Student: A tryptophan on a helix stands out at this site on a barstar (barnase inhibitor) domain-containing protein from Hymenobacter. The binder is a nanobody, numbered sequentially along its chain.

Target: MRLIAFRPEYQITAEPSRNRIFYKHFAELAQAQELPEYLSDWQQALDAMKPGFTILSDMTELDDVSGPLAKLFEQAQTLLDGRGLRMIATVHAPDVALAHAATSAEAPAKYPRRSFTDLWQADKFLDELAAGA

Starting binder: QVQLVESGGGLVQAGGSLRLSCVVSGSISDIYEVGWYRQAPGKQRELVAAILSGGETGYVDSVKGRFTISKDNAKKTVYLQMNSLKPEDTADYFCNLLDFGSGLREVWGQGTQVTVSS

Structure prediction before any mutation:
């Protein structure tokens, strides 16, 4: 297990033994705020992975995903092309998860992903998926 | 059942020091992370420092050189030594455990208040 990034706004931990990235985000972005190391931090995490890797994304500290933050996540997602991503499990606070589920029904996901309200269940889901169950 | 209890907060003058303790009770795996977070009134909670089970540490830039995270495995305790305290360090400080054993588990402490007067 390796600490890839440790920033006030987010943390990225690589777990090569399970072929998994743990991402935790803590802060909304103000309009025009930039995170200059964000893409390079993600690149470093992805370089530690093999095809078939999973991402556990902890968003439970966020009340909503704002436009600037959503744009930042979209930029990081462009780094996923051709790397063999198996699944992204995203964990929201319960009230945010309900709003997100209603919105997700309107737009198809570009990458394989599932939404959860419990970090344990999300992580177990990824373990079961990786085992080929 | 895993529980985290913080202690060591209080009122201190700017330039002073405090040591926070996070006592872990219950059974945890060999693969974990303990982090210190803080939340000032009207602000979002932010990560301050973390220590991995293997001893690797991380700090946010605003506390580097002033704060030190450490652990005592025998006492199941994680410490945050806070030196050269500034008024902007005033916040509730929370201990967080990520246990990467069989399924990731997250546990929060109840927090301890740190007030740094100018």
């Amino acid at each position: 297990m390796r600490l890839i990034a440790f920033r006030p706004e987010y943390q990225i931990t690589a777990e090569p033994s399970r072929n998994r990235i743990f991402y935790k985000h803590f802060a909304e972005l103000a309009q025009a705020q930039e995170l200059p190391e964000y893409l390079s931090d993600w690149q470093q995490a992805l370089d530690a992975m093999k095809p078939g890797f999973t991402i556990l994304s902890d968003m439970t500290e966020l009340d909503d995903v704002s436009g600037p933050l959503a744009k930042l996540f979209e930029q990081a997602q462009t780094l996923l092309d051709g790397r063999g991503l198996r699944m992204i499990a995203t964990v929201h606070a319960p009230d945010v998860a309900l709003a997100h589920a209603a919105t997700s029904a309107e737009a198809p996901a570009k990458y394989p992903r599932r939404s959860f309200t419990d970090l344990w269940q999300a992580d177990k889901f990824l373990d079961e998926l990786a085992a080929g169950a | 059942q895993v529980q985290l209890v913080e202690s060591g907060g209080g009122l201190v003058q700017a330039g002073g020091s405090l040591r926070l303790s996070c006592v872990v009770s219950g059974s945890i795996s060999d693969i974990y992370e303990v982090g210190w977070y803080r939340q000032a009134p009207g602000k979002q909670r932010e990560l301050v420092a973390a220590i991995l089970s293997g001893g690797e540490t991380g700090y946010v830039d605003s506390v580097k050189g002033r704060f030190t995270i450490s652990k005592d495995n025998a006492k199941k305790t994680v410490y945050l030594q806070m030196n050269s305290l500034k008024p902007e360090d005033t916040a509730d400080y929370f201990c967080n455990l990520l246990d990467f054993g069989s399924g990731l588990r997250e546990v929060w402490g109840q927090g301890t208040q740190v007030t740094v007067s100018s």

Tutor: The structures and binding outcomes are all computed predictions, with no measurements behind them. Every substitution is made in the binder, and each design is compared with the running best.

Student: R105 in CDR3 rests against that tryptophan, the target's W120. Is R105K a help, a hindrance, or neither?

Tutor: A predicted hindrance. No reliable binding pose emerges. Arginine's flat guanidinium may suit the indole ring better than lysine's amine.

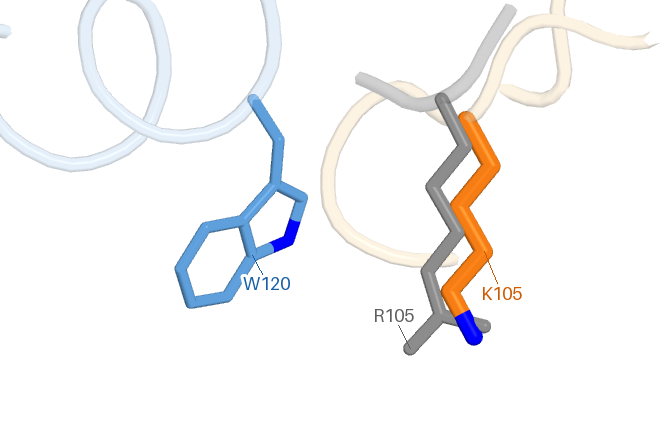
R105K beside target W120, with the old side chain gray, the new one orange and the target blue. Throughout, dashed lines are the polar contacts of just the one model drawn; a bond that most other predictions lack is treated as absent in the text.

Student: In CDR2, L52 contacts the target's M1, and Y59 grazes its F6. If I introduce L52Y/Y59R, does binding go down?

Tutor: Yes, predicted binding drops. The pose is uncertain, and the two substitutions' effects cannot be separated.

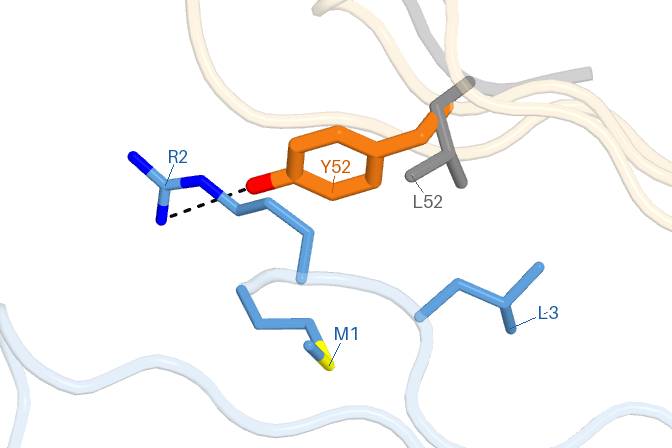
L52Y near target M1, R2 and L3.

Student: What does L52D alone, at that M1 contact, do to affinity?

Tutor: Lowers it, in the prediction, again without a dependable pose. A short, charged aspartate is probably a poor partner for methionine.

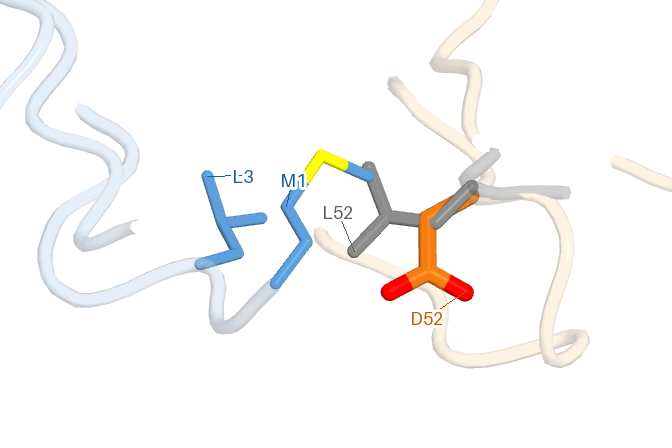
L52D with target M1 and L3.

Student: G58 in CDR2 hardly reaches the target's L3 and F6. Does G58A disrupt association?

Tutor: No, modelled association improves, and this becomes the running best. A58 sits against F6, and the binder's E46 gains contact with target P8. The added methyl probably fills a small gap beside the aromatic ring.

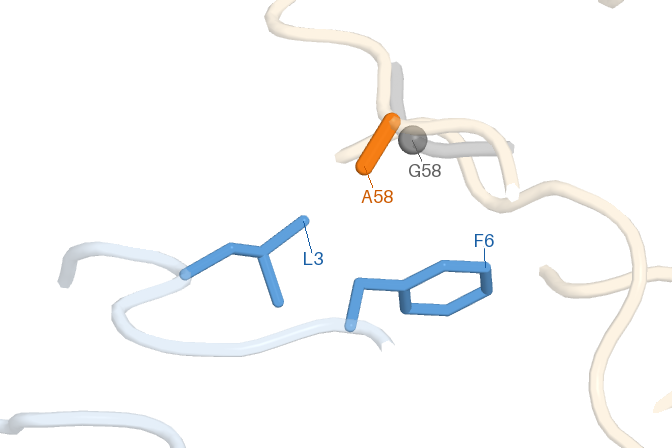
G58A beside target L3 and F6.

Student: Y32 in CDR1 only brushes the target's M1. Is Y32G favourable?

Tutor: No, it is predicted to be highly unfavourable, with no convincing pose. So slight a contact doesn't explain that. Perhaps tyrosine supports the loop's shape and glycine loosens it.

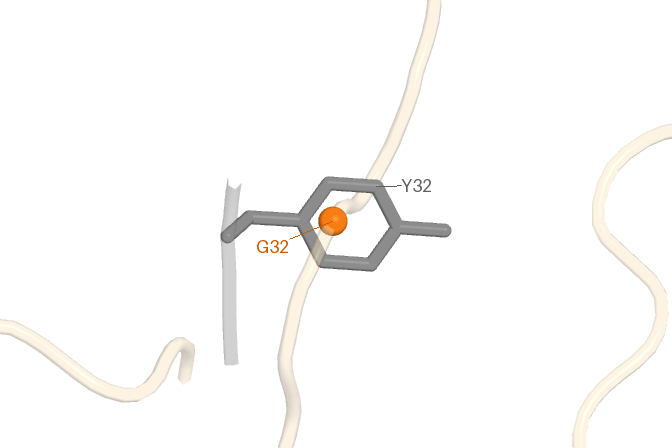
Y32G laid onto the earlier design's pose, with no target residue close enough to draw.

Student: L52 now lies against both M1 and L3 of the target. What is your verdict on L52K?

Tutor: A large hindrance to predicted binding, and the placement is unclear. With aspartate also losing, this greasy patch seems to suit neither charge.

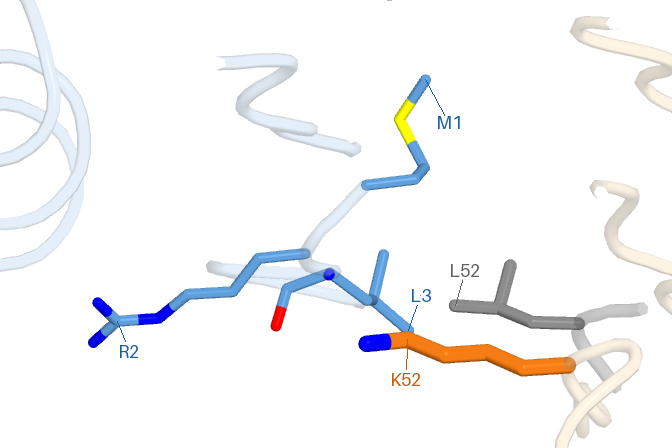
L52K near target M1, R2 and L3.

Student: L98 in CDR3 leans on the target's F22. Does binding fall with L98E?

Tutor: Yes, computed binding falls sharply, leaving no trustworthy pose. Burying a carboxylate against phenylalanine would probably strip away its water without supplying a polar partner.

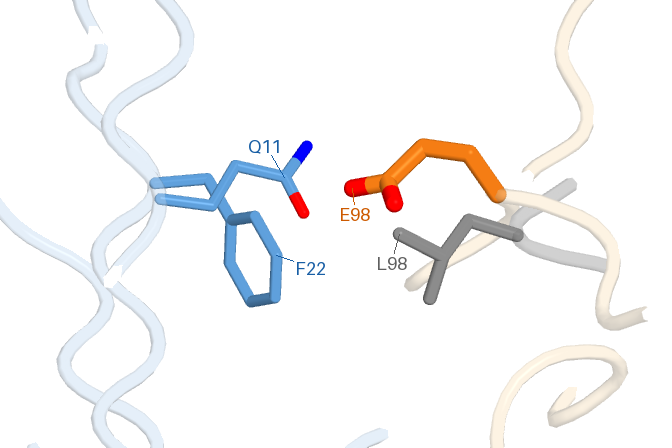
L98E laid onto the earlier design's pose, with target Q11 and F22.

Student: E33 in CDR1 hydrogen-bonds to the target's Q11. What does E33I do to affinity?

Tutor: Raises predicted affinity, so it joins G58A in the running best. I33 gives up the hydrogen bond and nestles against target M1. Nonpolar packing may be worth more here than a bond that water could equally provide.

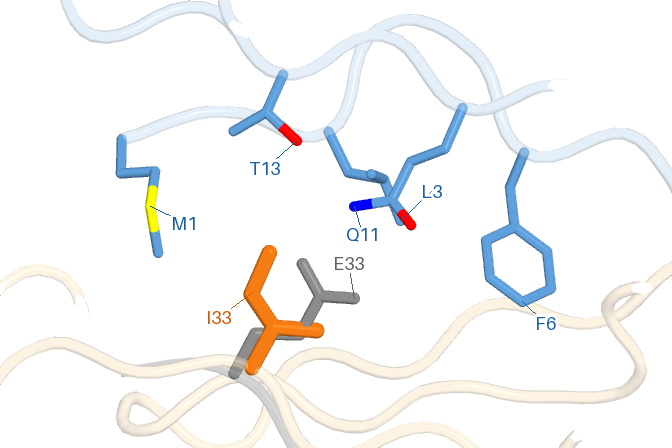
E33I among target M1, L3, F6, Q11 and T13.

Student: A58 touches the target's F6, and R105 its W120. Does A58G/R105K disrupt association?

Tutor: Yes, severely, in the prediction. G58 merely skims target L3 and F6, K105 still meets W120, and the binder's F100 loses contact with target E15. Both substitutions plausibly contribute, since one reverses a gain and the other loses on its own.

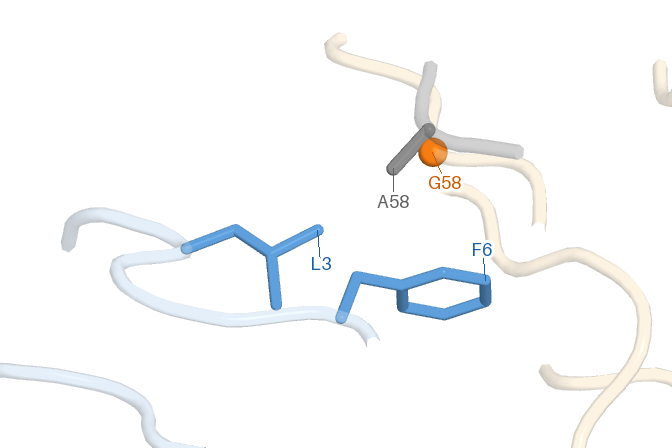
A58G beside target L3 and F6.

Student: In CDR3, L104 fits among the target's F22, L56, L119 and D123, and its backbone hydrogen-bonds to W120 and D123. The binder's E106 forms a salt bridge with target K24, though near the like-charged D58. Is L104M/E106H favourable?

Tutor: No, predicted binding is much weaker, with no settled pose. Methionine may fit less snugly, and histidine cannot replace the negative charge, but either substitution could be responsible.

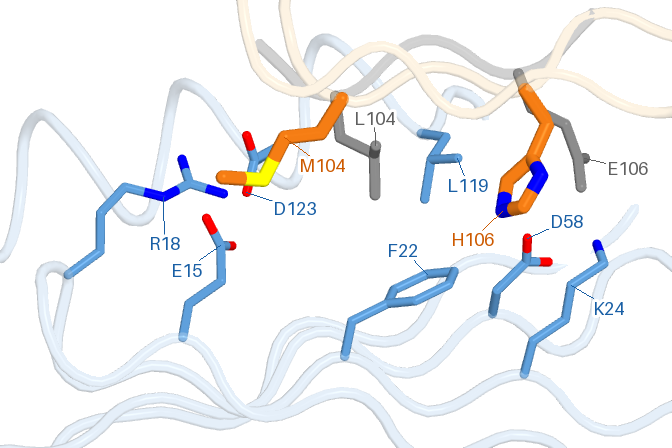
L104M/E106H laid onto the earlier design's pose, with target residues including F22, K24, D58, L119 and D123.

Student: G103 in CDR3 lightly touches the target's helical residues W120, D123, K124 and D127. Does G103L help or hinder?

Tutor: It is predicted to hinder greatly. Leucine presses against those residues, but the binder's S102 loses its hydrogen bonds to W120 and K124, and L104 leaves target L56. The bulk probably displaces the loop, so added contact comes at its neighbours' expense.

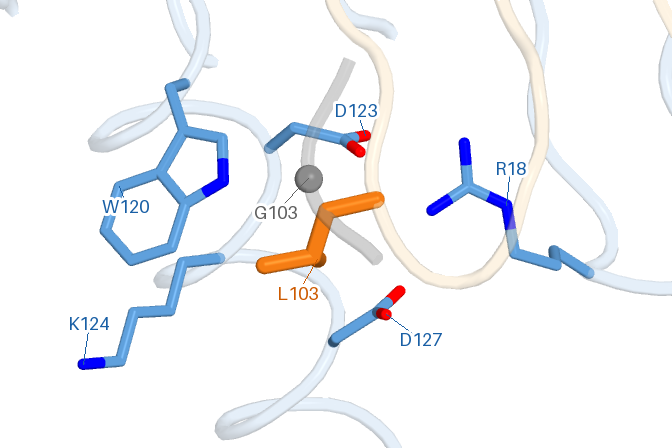
G103L with target R18, W120, D123, K124 and D127.

Student: Take L104 again, in the target's pocket around F22, and E106, paired with its K24. Does binding go down with L104G/E106V?

Tutor: Yes, modelled binding drops steeply, and no pose is reliable. Removing both the pocket-filling side chain and the salt bridge is the likely cause, though their shares are unknown.

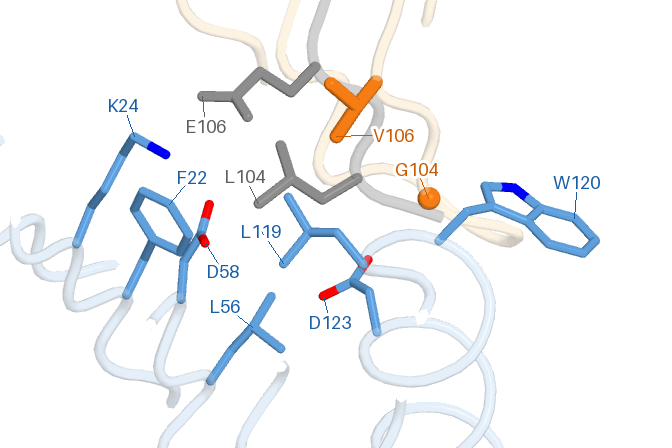
L104G/E106V with target residues including F22, K24, L56, D58 and L119.

Student: What does G103K do to affinity, where glycine skims the target helix?

Tutor: Lowers predicted affinity considerably. K103 contacts target W120 without forming a salt bridge to the nearby aspartates. The binder's S102 loses its backbone bond to W120, while L52 and F100 lose target M1 and E15, respectively. A long side chain here may shift the whole binder.

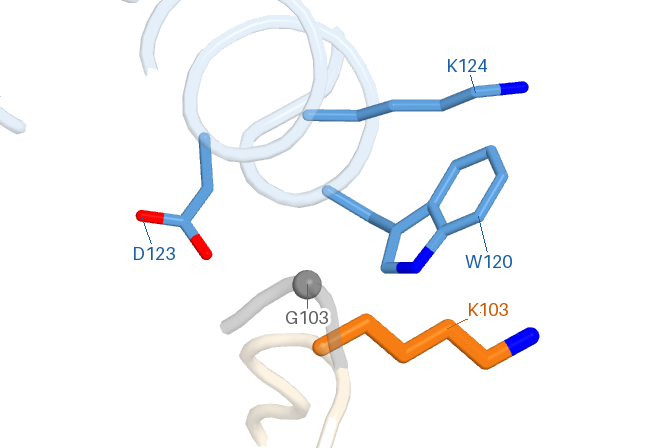
G103K beside target W120, D123 and K124.

Student: F100 in CDR3 covers the target's M1 and E15, and L104 fills the pocket by its F22. Does F100D/L104I disrupt association?

Tutor: Yes, computed association is badly disrupted, with no clear pose. Aspartate removes a broad aromatic surface, and isoleucine branches closer to the backbone than leucine. Either could matter.

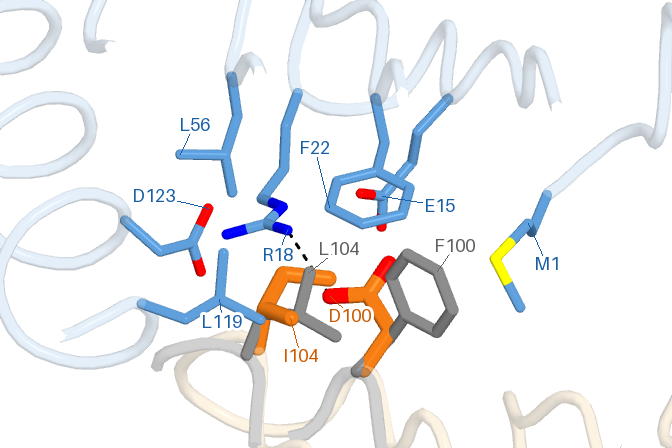
F100D/L104I with target residues including M1, E15, F22, L56 and L119.

Student: Returning to R105, against the target's W120, is R105F favourable?

Tutor: No, strongly unfavourable in the prediction. F105 scarcely reaches W120. The binder's F100, S102 and L104 also lose their respective contacts with target E15, K24 and L56. The ring apparently unsettles the loop instead of stacking on tryptophan.

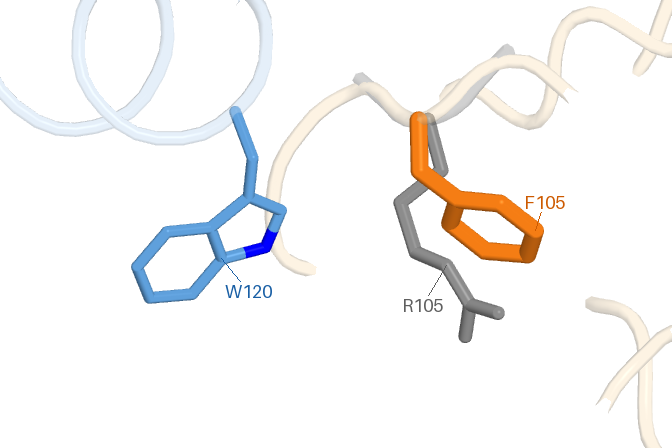
R105F beside target W120.

Student: G54 in CDR2 has no lasting target contact, and G103 only grazes the target helix. Is G54D/G103P a help, a hindrance, or neither?

Tutor: A predicted help, and it becomes the running best. D54 still makes no consistent contact, while P103 rests on target W120, D123 and K124. The binder's R45 gains a salt bridge to target E61, F100 reaches target T13, and E106 meets target L119. However, S102 loses its hydrogen bonds to W120 and K124, and R105 leaves W120. Compact, rigid proline may hold the loop in a useful shape where leucine and lysine disturb it, but neither substitution is tried alone, so the credit stays with the pair.

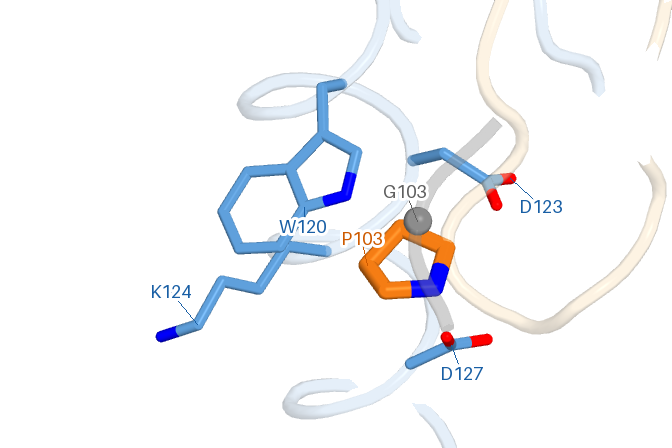
G103P with target W120, D123, K124 and D127.

Student: Which design is best overall?

Tutor: The one carrying E33I/G54D/G58A/G103P. It is predicted to bind far better than the start, with a confidently modelled interface.

Final binder: QVQLVESGGGLVQAGGSLRLSCVVSGSISDIYIVGWYRQAPGKQRELVAAILSDGETAYVDSVKGRFTISKDNAKKTVYLQMNSLKPEDTADYFCNLLDFGSPLREVWGQGTQVTVSS

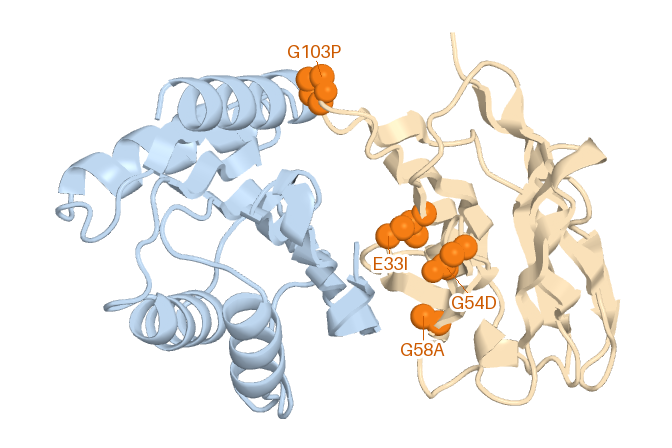
The whole final complex, with the target pale blue, the binder pale orange and side chains that differ from the start as orange spheres.

Student: What does this target want from a binder?

Tutor: The predictions favour nonpolar side chains over the target's M1, L3 and F6: isoleucine at binder positions 31 and 33, leucine at 52, a small alanine at 58 and phenylalanine at 100. The framework's Y37, Q44, L47 and V60 extend the interface around target F6 and F26 through E28, though they are never varied.

In CDR3, the favoured design keeps L98 against target F22, L104 among target F22, L56 and L119, and acidic E106 opposite target K24. The evidence for binder positions 100, 104 and 106 comes only from paired substitutions. Proline at 103 is favoured alongside D54, as is keeping Y32 and R105 despite their sparse contacts.

The predictions argue against charge at binder position 52, an acid at 98, glycine at 32, lysine or phenylalanine at 105, and long side chains at 103.